Minibinder design against the thioredoxin-like fold domain-containing protein of Candidatus Bathyarchaeota archaeon

Target sequence: MEIMHVKVEILSMFPTFYSICRDCQPLLPASGLSVIDEVLKEYPDEVRENYRRICDLAISLVNYFGDKIRIDAVDVSTPQGIWKSLRYRVKKYPTFIINGKHKITGIPSFEEIKTLIINELK

Starting binder sequence: NDEVIDALEKMSDEEGTKALSAAMAAFFKAKGKDVSAEEISNFKFSPEELPEVQAILELVSKLLESSSSSSEDEALEALLEVVEAIRELIEKQQ

In silico complex, binder last:
Amino acid sequence: MEIMHVKVEILSMFPTFYSICRDCQPLLPASGLSVIDEVLKEYPDEVRENYRRICDLAISLVNYFGDKIRIDAVDVSTPQGIWKSLRYRVKKYPTFIINGKHKITGIPSFEEIKTLIINELK
Amino acid sequence: NDEVIDALEKMSDEEGTKALSAAMAAFFKAKGKDVSAEEISNFKFSPEELPEVQAILELVSKLLESSSSSSEDEALEALLEVVEAIRELIEKQQ
């Protein structure tokens, strides 16, 4: 089946054992919250708070758009994330990149990013 | 600025990540660690390793300067800005 979808790349520092991935969603229940909490204690409070807010937003987006979007967590603590940050001139985290075109510094409201995704689906 | 973006767009994400990983491997080898670029491409740097990442990116900047391309000089500047952004995130941990 051919499905048009919008790519949402989230550039941030992410905990080692947890990632937000459309194709990886079965891993979230298997990972257990206690493991995630232990990993999160290794990171600054700002990183932990941003991680929680990003997860909540990503879940809301998946619930609303379903198969119309793909969310990629881009960990800036990896060579891939460093390269991606260089390519798109990302200087502050978190940053959302929509279809490689639109950069949003910080964590947008659901309505803000929903509007951008709807426009990209047209 | 636009020249830097054009140079980066000519490299695929795979090519750019490989080049960065190779530079990191050379840096670690100079510090006495024998780690391949392929192994580094799968690394996740912890918060306590980020000063080493900044040192690696400084080394990459120096290696790229020796290549004598003006577009590479602007790519180096963009790379250093990304390093500073990551460093600022880590320093907020304090």

All structures and binding outcomes here were computed, not measured.

1. Mutating binder methionine 11 to leucine, lysine 44 to histidine and alanine 78 to isoleucine lowered predicted affinity, so the starting design remained the reference, the best design so far. Loop residue Lys44 had formed a salt bridge with target Asp75 and a hydrogen bond to the target's Phe14 backbone, which a shorter, mostly neutral histidine would struggle to replace. Met11, in another loop, had rested on target Trp83, while Ala78 in helix 5 only grazed target Leu86. The candidate could not be placed reliably, leaving the cause uncertain.

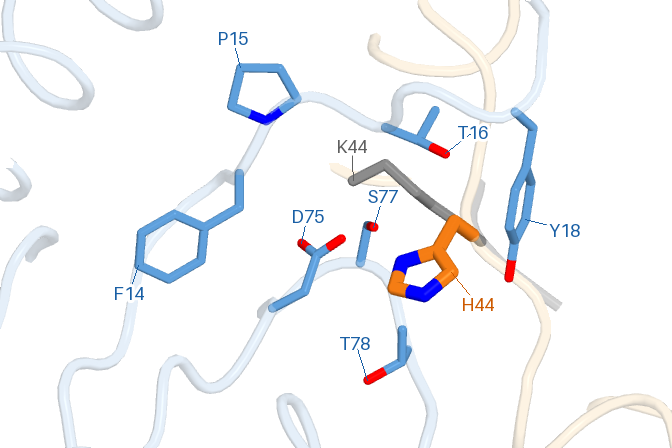
Lysine 44 to histidine, with the old side chain in gray, the new in orange, and target residues including Phe14, Asp75 and Ser77 in blue. Here and below, any dashes link polar atoms that lie close in one sampled model; the description keeps to bonds found in a majority of the models.

2. With aspartate 13 to methionine and lysine 44 to isoleucine, the candidate underperformed in silico. Asp13 in helix 2 had hydrogen-bonded to target Trp83 and paired with target Lys84 and Arg87. No dependable complex emerged, but hydrocarbon-rich side chains could supply neither those salt bridges nor that of Lys44, a likely reason for the decline.

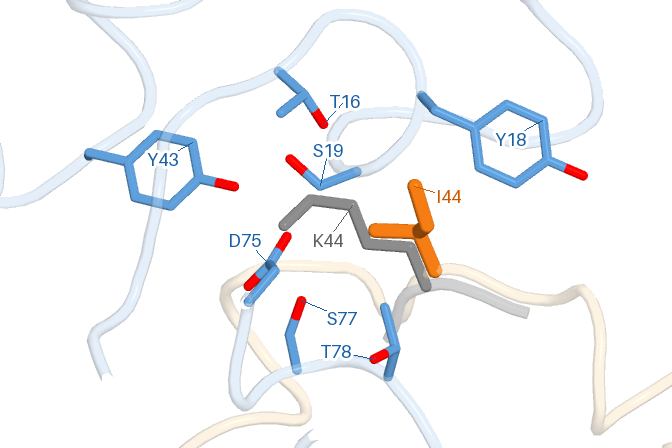
Lysine 44 to isoleucine, near target Tyr43, Asp75, Ser77 and Thr78.

3. Leucine 20 to valine and leucine 50 to methionine raised predicted affinity, and this candidate became the reference. In helix 2, Val20 kept target Pro79 and Ile82 and added Trp83. In helix 4, Met50 lay against target Met13, Val76 and Ser77, where leucine had only brushed Met13. The binder shifted, gaining contacts with target Arg87, Pro79 and Pro44 but losing the Asp13 salt bridge to Arg87 and a backbone hydrogen bond to target Gln80. Better nonpolar packing may have outweighed those losses.

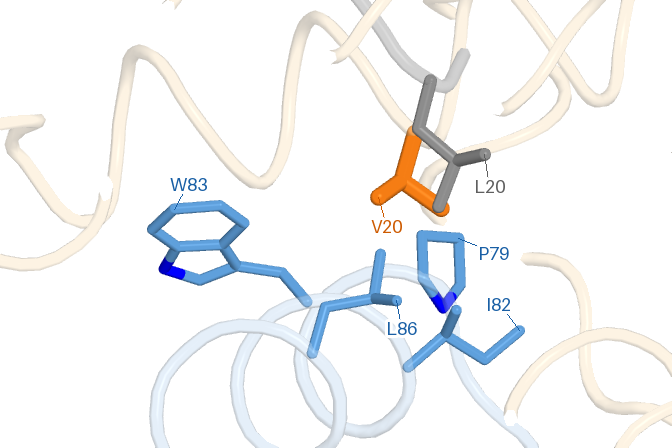
Leucine 20 to valine, beside target Pro79, Ile82, Trp83 and Leu86.

4. The modelled interface deteriorated sharply with methionine 24 to arginine, proline 47 to methionine and glutamate 65 to alanine. Met24 in helix 2 had covered target Pro79, loop residue Pro47 had met target Tyr43 and Pro44, and Glu65 in helix 4 had paired with target Arg89. Charge beside a nonpolar ring, a looser loop or the missing salt bridge could each be responsible, and there was no trustworthy pose to distinguish them.

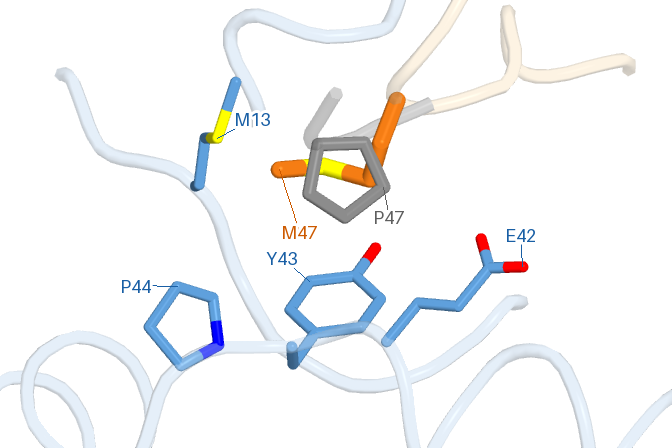
Proline 47 to methionine, near target Met13, Tyr43 and Pro44.

5. Isoleucine 5 to tyrosine, leucine 57 to glutamate and serine 61 to leucine made the modelled interaction much stronger, and all were carried into the new reference. Tyr5 in helix 1 still leaned on target Arg89, and Glu57 in helix 4 on target Leu86. One turn along, Ser61 had scarcely reached Arg89, whereas Leu61 packed against Leu86. Covering that hydrophobic side chain plausibly helped, although no mutation was tested alone. Meanwhile, binder Met50 lost target Val76 and Ser77, and binder Gln54 lost target Tyr93.

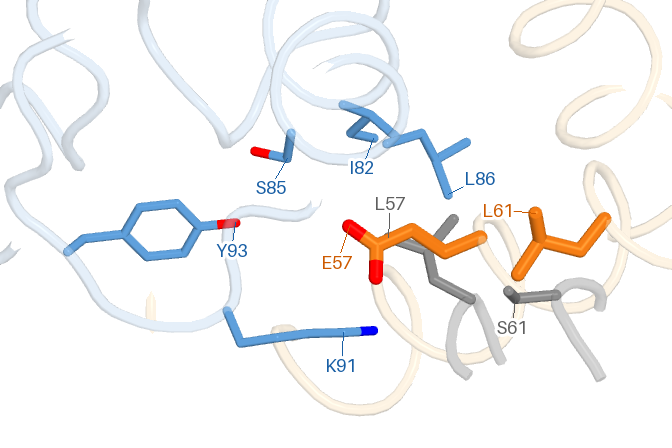
Leucine 57 to glutamate and serine 61 to leucine, near target Ile82, Leu86 and Tyr93, with the old binder laid onto the new pose.

6. Predicted affinity hardly moved with leucine 8 to isoleucine and threonine 17 to isoleucine, and the reference was kept. Ile8 in helix 1 retained target Trp83 and added Arg87. Ile17 in helix 2 retained target Gln80 but traded Pro79 for Trp83. Packing around the tryptophan seemed to be redistributed without a net gain.

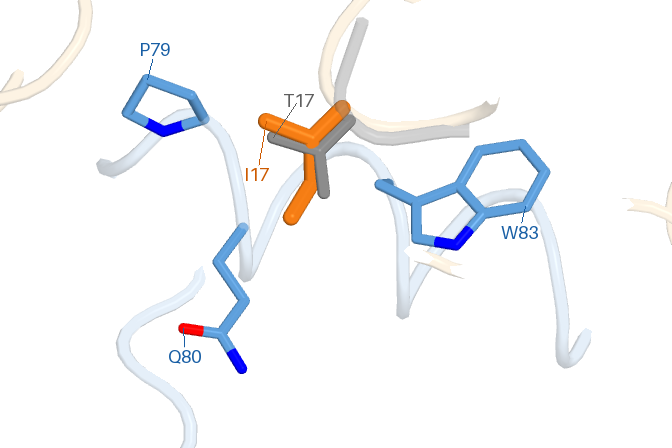
Threonine 17 to isoleucine, beside target Pro79, Gln80 and Trp83.

7. The candidate carrying leucine 8 to glutamate, methionine 50 to tyrosine and valine 53 to isoleucine underperformed badly in silico. The old residues, in helices 1 and 4, had touched target Trp83, Met13 and Ile82 respectively, but no replacement held a stable contact. The binder moved and helix 4 left target Leu86. New salt bridges to target Arg87 and Lys91 apparently could not repay the lost hydrophobic packing.

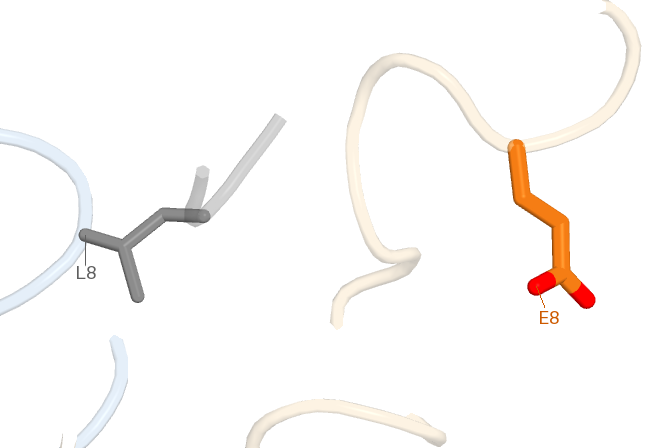
Leucine 8 to glutamate, with the old binder laid onto the new pose and no target residue close enough to draw.

8. Valine 20 to methionine, phenylalanine 45 to leucine and proline 47 to leucine brought a steep fall in predicted affinity. All three positions kept their target partners, so their own contacts did not explain it. Elsewhere, binder Asp13 lost its hydrogen bond and packing with target Trp83, and binder Lys44 lost target Thr78. A longer side chain in helix 2 or an altered loop may have disturbed those residues.

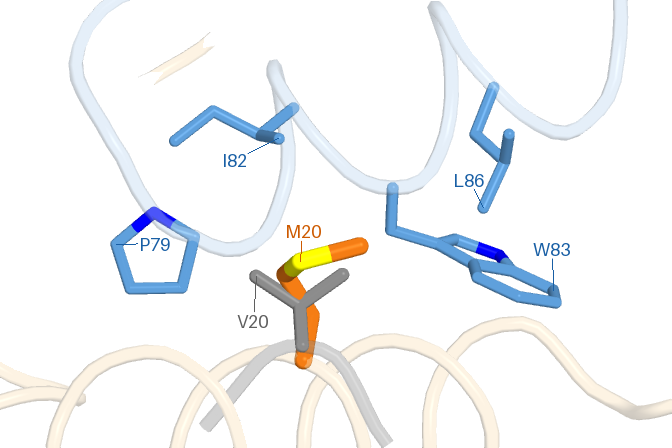
Valine 20 to methionine, beside target Pro79, Ile82, Trp83 and Leu86.

9. Together, aspartate 2 to glutamate and glycine 16 to lysine were expected to hurt considerably. Glu2 in helix 1 gained a salt bridge to target Arg89. In helix 2, however, Lys16 pressed on target Trp83, which glycine had only skimmed, and brought positive charge close to target Arg87. Binder Glu9 lost Arg87, and binder Thr17 lost target Pro79. Crowding, perhaps compounded by repulsion, was a plausible cause.

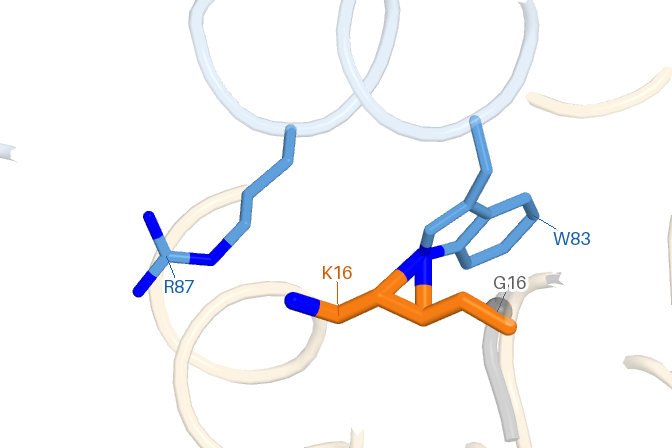
Glycine 16 to lysine, next to target Trp83 and Arg87.

10. Glutamate 9 to aspartate and glutamate 57 to lysine left the modelled interaction about as strong as before, and neither was retained. Asp9 in helix 1 exchanged packing on target Arg87 for salt bridges with Arg87 and Arg89. Lys57 kept target Leu86 and added hydrogen bonds to Ser85 and Tyr93. These extra polar bonds may have done little more than replace interactions with water.

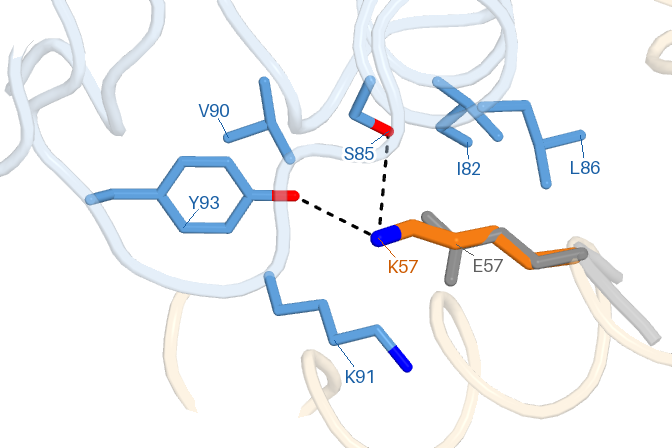
Glutamate 57 to lysine, near target Ser85, Leu86 and Tyr93.

11. After lysine 44 to glycine, phenylalanine 45 to isoleucine and proline 47 to phenylalanine, predicted affinity dropped far below that of the reference. In this loop, Lys44 had bonded to target Phe14, Tyr43 and Asp75, Phe45 had joined target Ser77 backbone to backbone while touching Ile82, and Pro47 had met target Met13, Tyr43 and Pro44. The candidate had no credible placement. Removing the charge and loosening the backbone probably undermined this network.

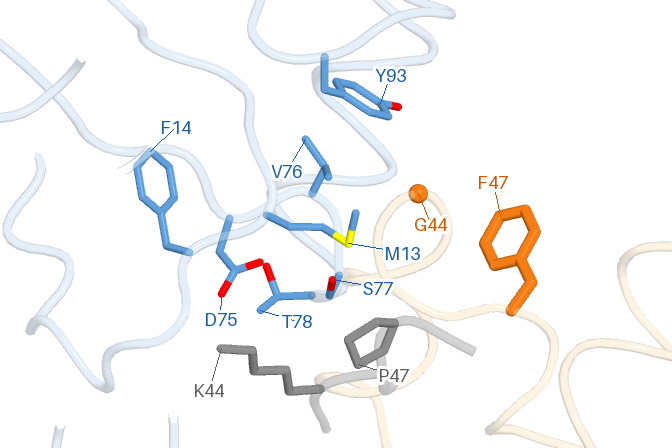
Lysine 44 to glycine and proline 47 to phenylalanine, laid onto the earlier pose near target Met13, Phe14, Asp75 and Ser77.

12. Aspartate 13 to valine with glycine 16 to tyrosine greatly weakened the modelled interaction. Valine could not reproduce the aspartate's hydrogen bond to target Trp83 or its salt bridge with target Lys84, and tyrosine added a large ring where helix 2 passed the tryptophan. Both explanations remained inferences, since the binder's position was unresolved.

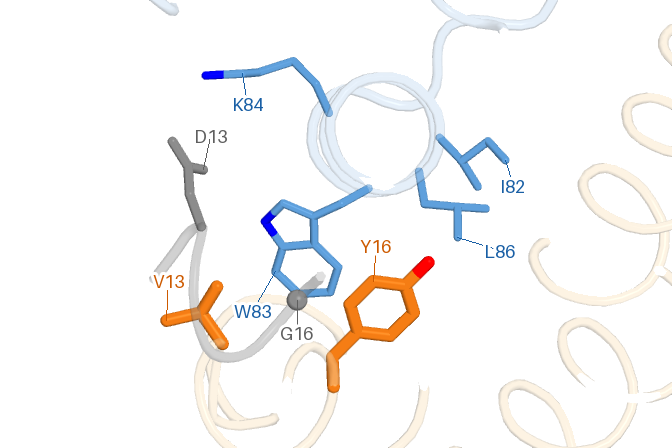
Glycine 16 to tyrosine and aspartate 13 to valine, near target Ile82, Trp83 and Lys84.

13. Combining aspartate 2 to asparagine, tyrosine 5 to serine and glycine 16 to aspartate made the modelled interface much worse. Position 2 still had no lasting partner, and the small Ser5 lost target Arg89. Asp16 paired with target Lys84, but the binder shifted and its Asp13 lost target Trp83. Fresh contacts with target Pro79 and Gln80 did not compensate, again suggesting that a side chain at position 16 was disruptive.

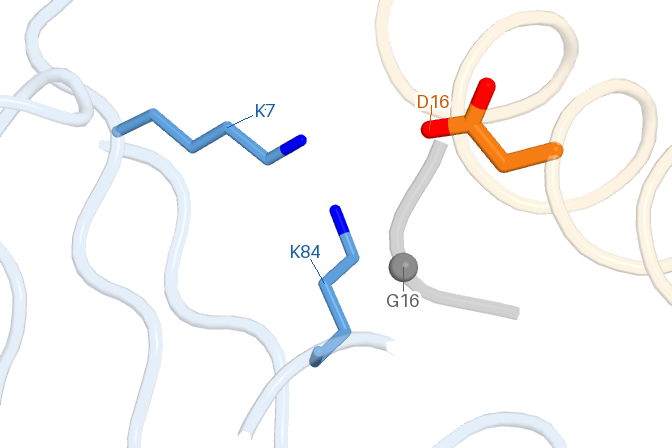
Glycine 16 to aspartate, with target Lys7 and Lys84 and the old binder laid onto the new pose.

14. The candidate with tyrosine 5 to aspartate and leucine 61 to tyrosine roughly matched the reference in silico and did not replace it. Asp5 formed a salt bridge with target Arg89 in place of ring packing. Tyr61 covered both target Leu86 and Arg89, while binder Leu8 gained Leu86 and binder Glu57 lost it. This patch appeared to accept different chemistry as long as both target residues stayed engaged.

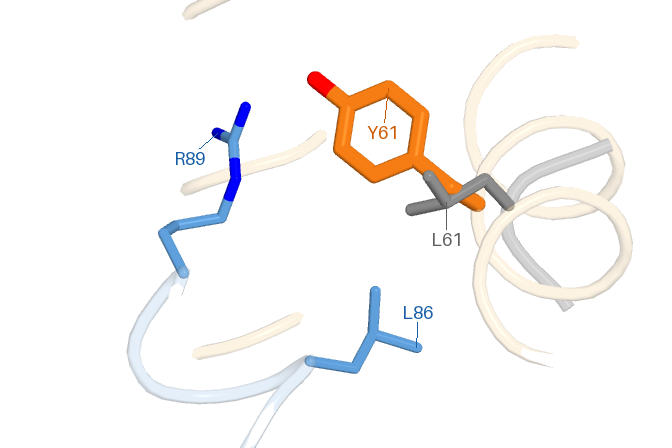
Leucine 61 to tyrosine, beside target Leu86 and Arg89.

15. Serine 12 to threonine, serine 36 to threonine and glutamate 57 to lysine made no appreciable difference to predicted affinity, so the reference stood. The threonines sat in loops, with Thr12 at the fringe of target Trp83 and Thr36 lacking a consistent partner, like the serines before them. Lys57 kept target Leu86, reached Ile82 and hydrogen-bonded to Tyr93. Position 57 thus seemed indifferent to the sign of its charge.

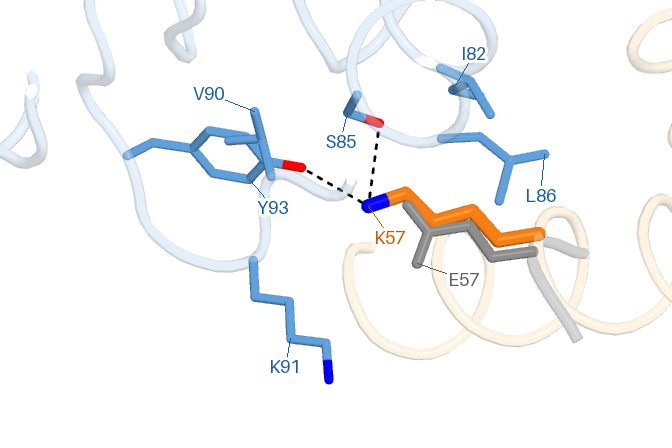
Glutamate 57 to lysine, near target Ile82, Leu86 and Tyr93.

16. The modelled interaction became far weaker with phenylalanine 45 to histidine and valine 53 to methionine. Both old side chains had rested on target Ile82. In the shifted complex neither replacement held the target, the backbone bond to target Ser77 was gone, and binder Pro47 left target Pro44. A more polar ring or a longer neighbour may have fitted this hydrophobic spot poorly.

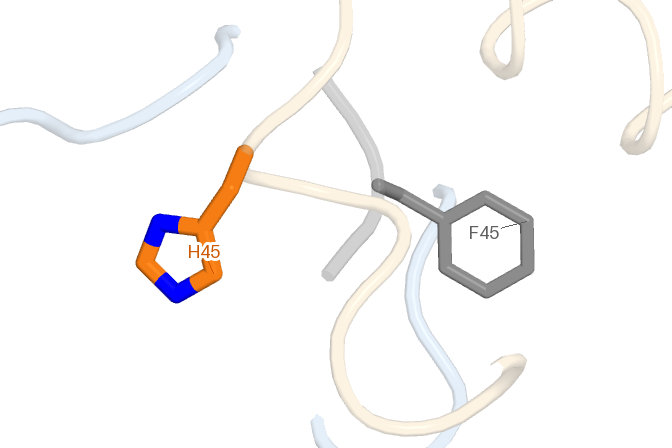
Phenylalanine 45 to histidine, with the old binder laid onto the new pose and no target residue within drawing distance.

17. Aspartate 13 to glutamate and phenylalanine 45 to threonine cut predicted affinity sharply. Glu13 kept the salt bridge to target Lys84 but lost the hydrogen bond to Trp83. Thr45 preserved the backbone pairing with target Ser77 and added another hydrogen bond there, yet no longer reached Ile82. The acid's exact length, the ring's bulk or both seemed to matter more than the added bond.

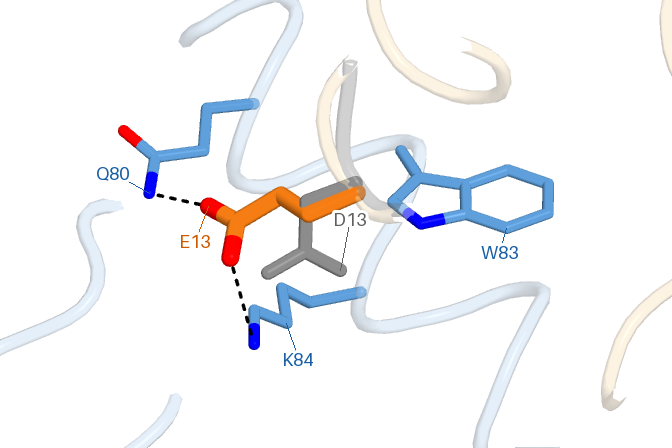
Aspartate 13 to glutamate, beside target Gln80, Trp83 and Lys84.

18. With glutamate 9 to aspartate, aspartate 13 to glutamate and glycine 16 to alanine, the modelled interface deteriorated severely. Asp9 all but lost target Arg87, and Glu13 bonded to neither target Trp83 nor Lys84. Ala16 met Trp83, while binder Thr17 came away from target Pro79 and Gln80. Even a methyl group may have held helix 2 off the surface, though the altered acids could also have been responsible.

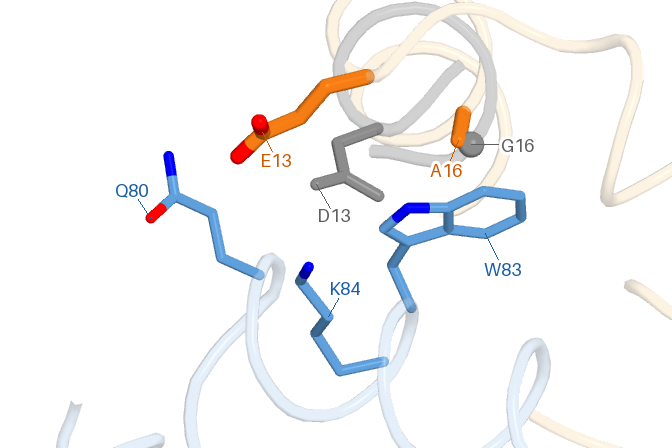
Aspartate 13 to glutamate and glycine 16 to alanine, near target Gln80, Trp83 and Lys84.

The best design overall was candidate 5, which far outperformed the start in silico and had a confidently predicted interface. It carried isoleucine 5 to tyrosine, leucine 20 to valine, leucine 50 to methionine, leucine 57 to glutamate and serine 61 to leucine.

Final binder sequence: NDEVYDALEKMSDEEGTKAVSAAMAAFFKAKGKDVSAEEISNFKFSPEEMPEVQAIEELVLKLLESSSSSSEDEALEALLEVVEAIRELIEKQQ

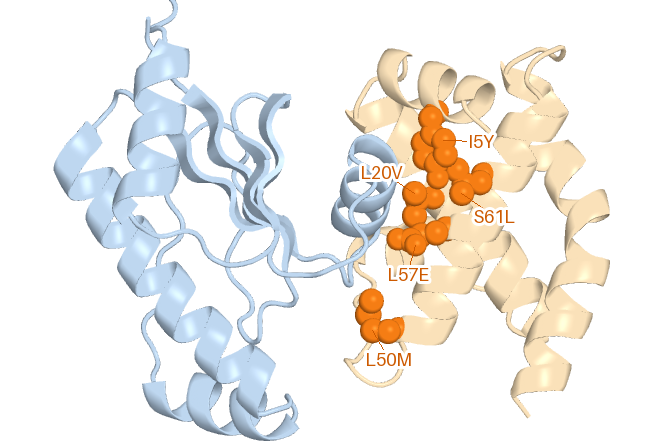
The whole final complex, with the target in pale blue, the binder in pale orange and the side chains that differ from the start as orange spheres.

The predictions favored nonpolar cover for target Pro79, Ile82, Trp83 and Leu86, supplied by binder Leu8, Met11, a compact Val20, Met24, Val53, Val60 and a large residue at 61, with Met50 on target Met13. They also favored two polar anchors. One was the short acid Asp13, bonded to target Trp83 and Lys84, with Gly16 leaving room nearby. The other was the loop in which Lys44 reached target Asp75, aromatic Phe45 spanned target Ser77 and Ile82, and Pro47 rested on target Tyr43 and Pro44.

Every candidate that altered binder position 13, 16, 44, 45 or 47 underperformed in silico, although always with other mutations present. Positions 5, 9 and 57 accepted some variation. On balance, the predictions favored keeping both anchors, avoiding any side chain at 16, and not trading hydrophobic packing for extra salt bridges or hydrogen bonds.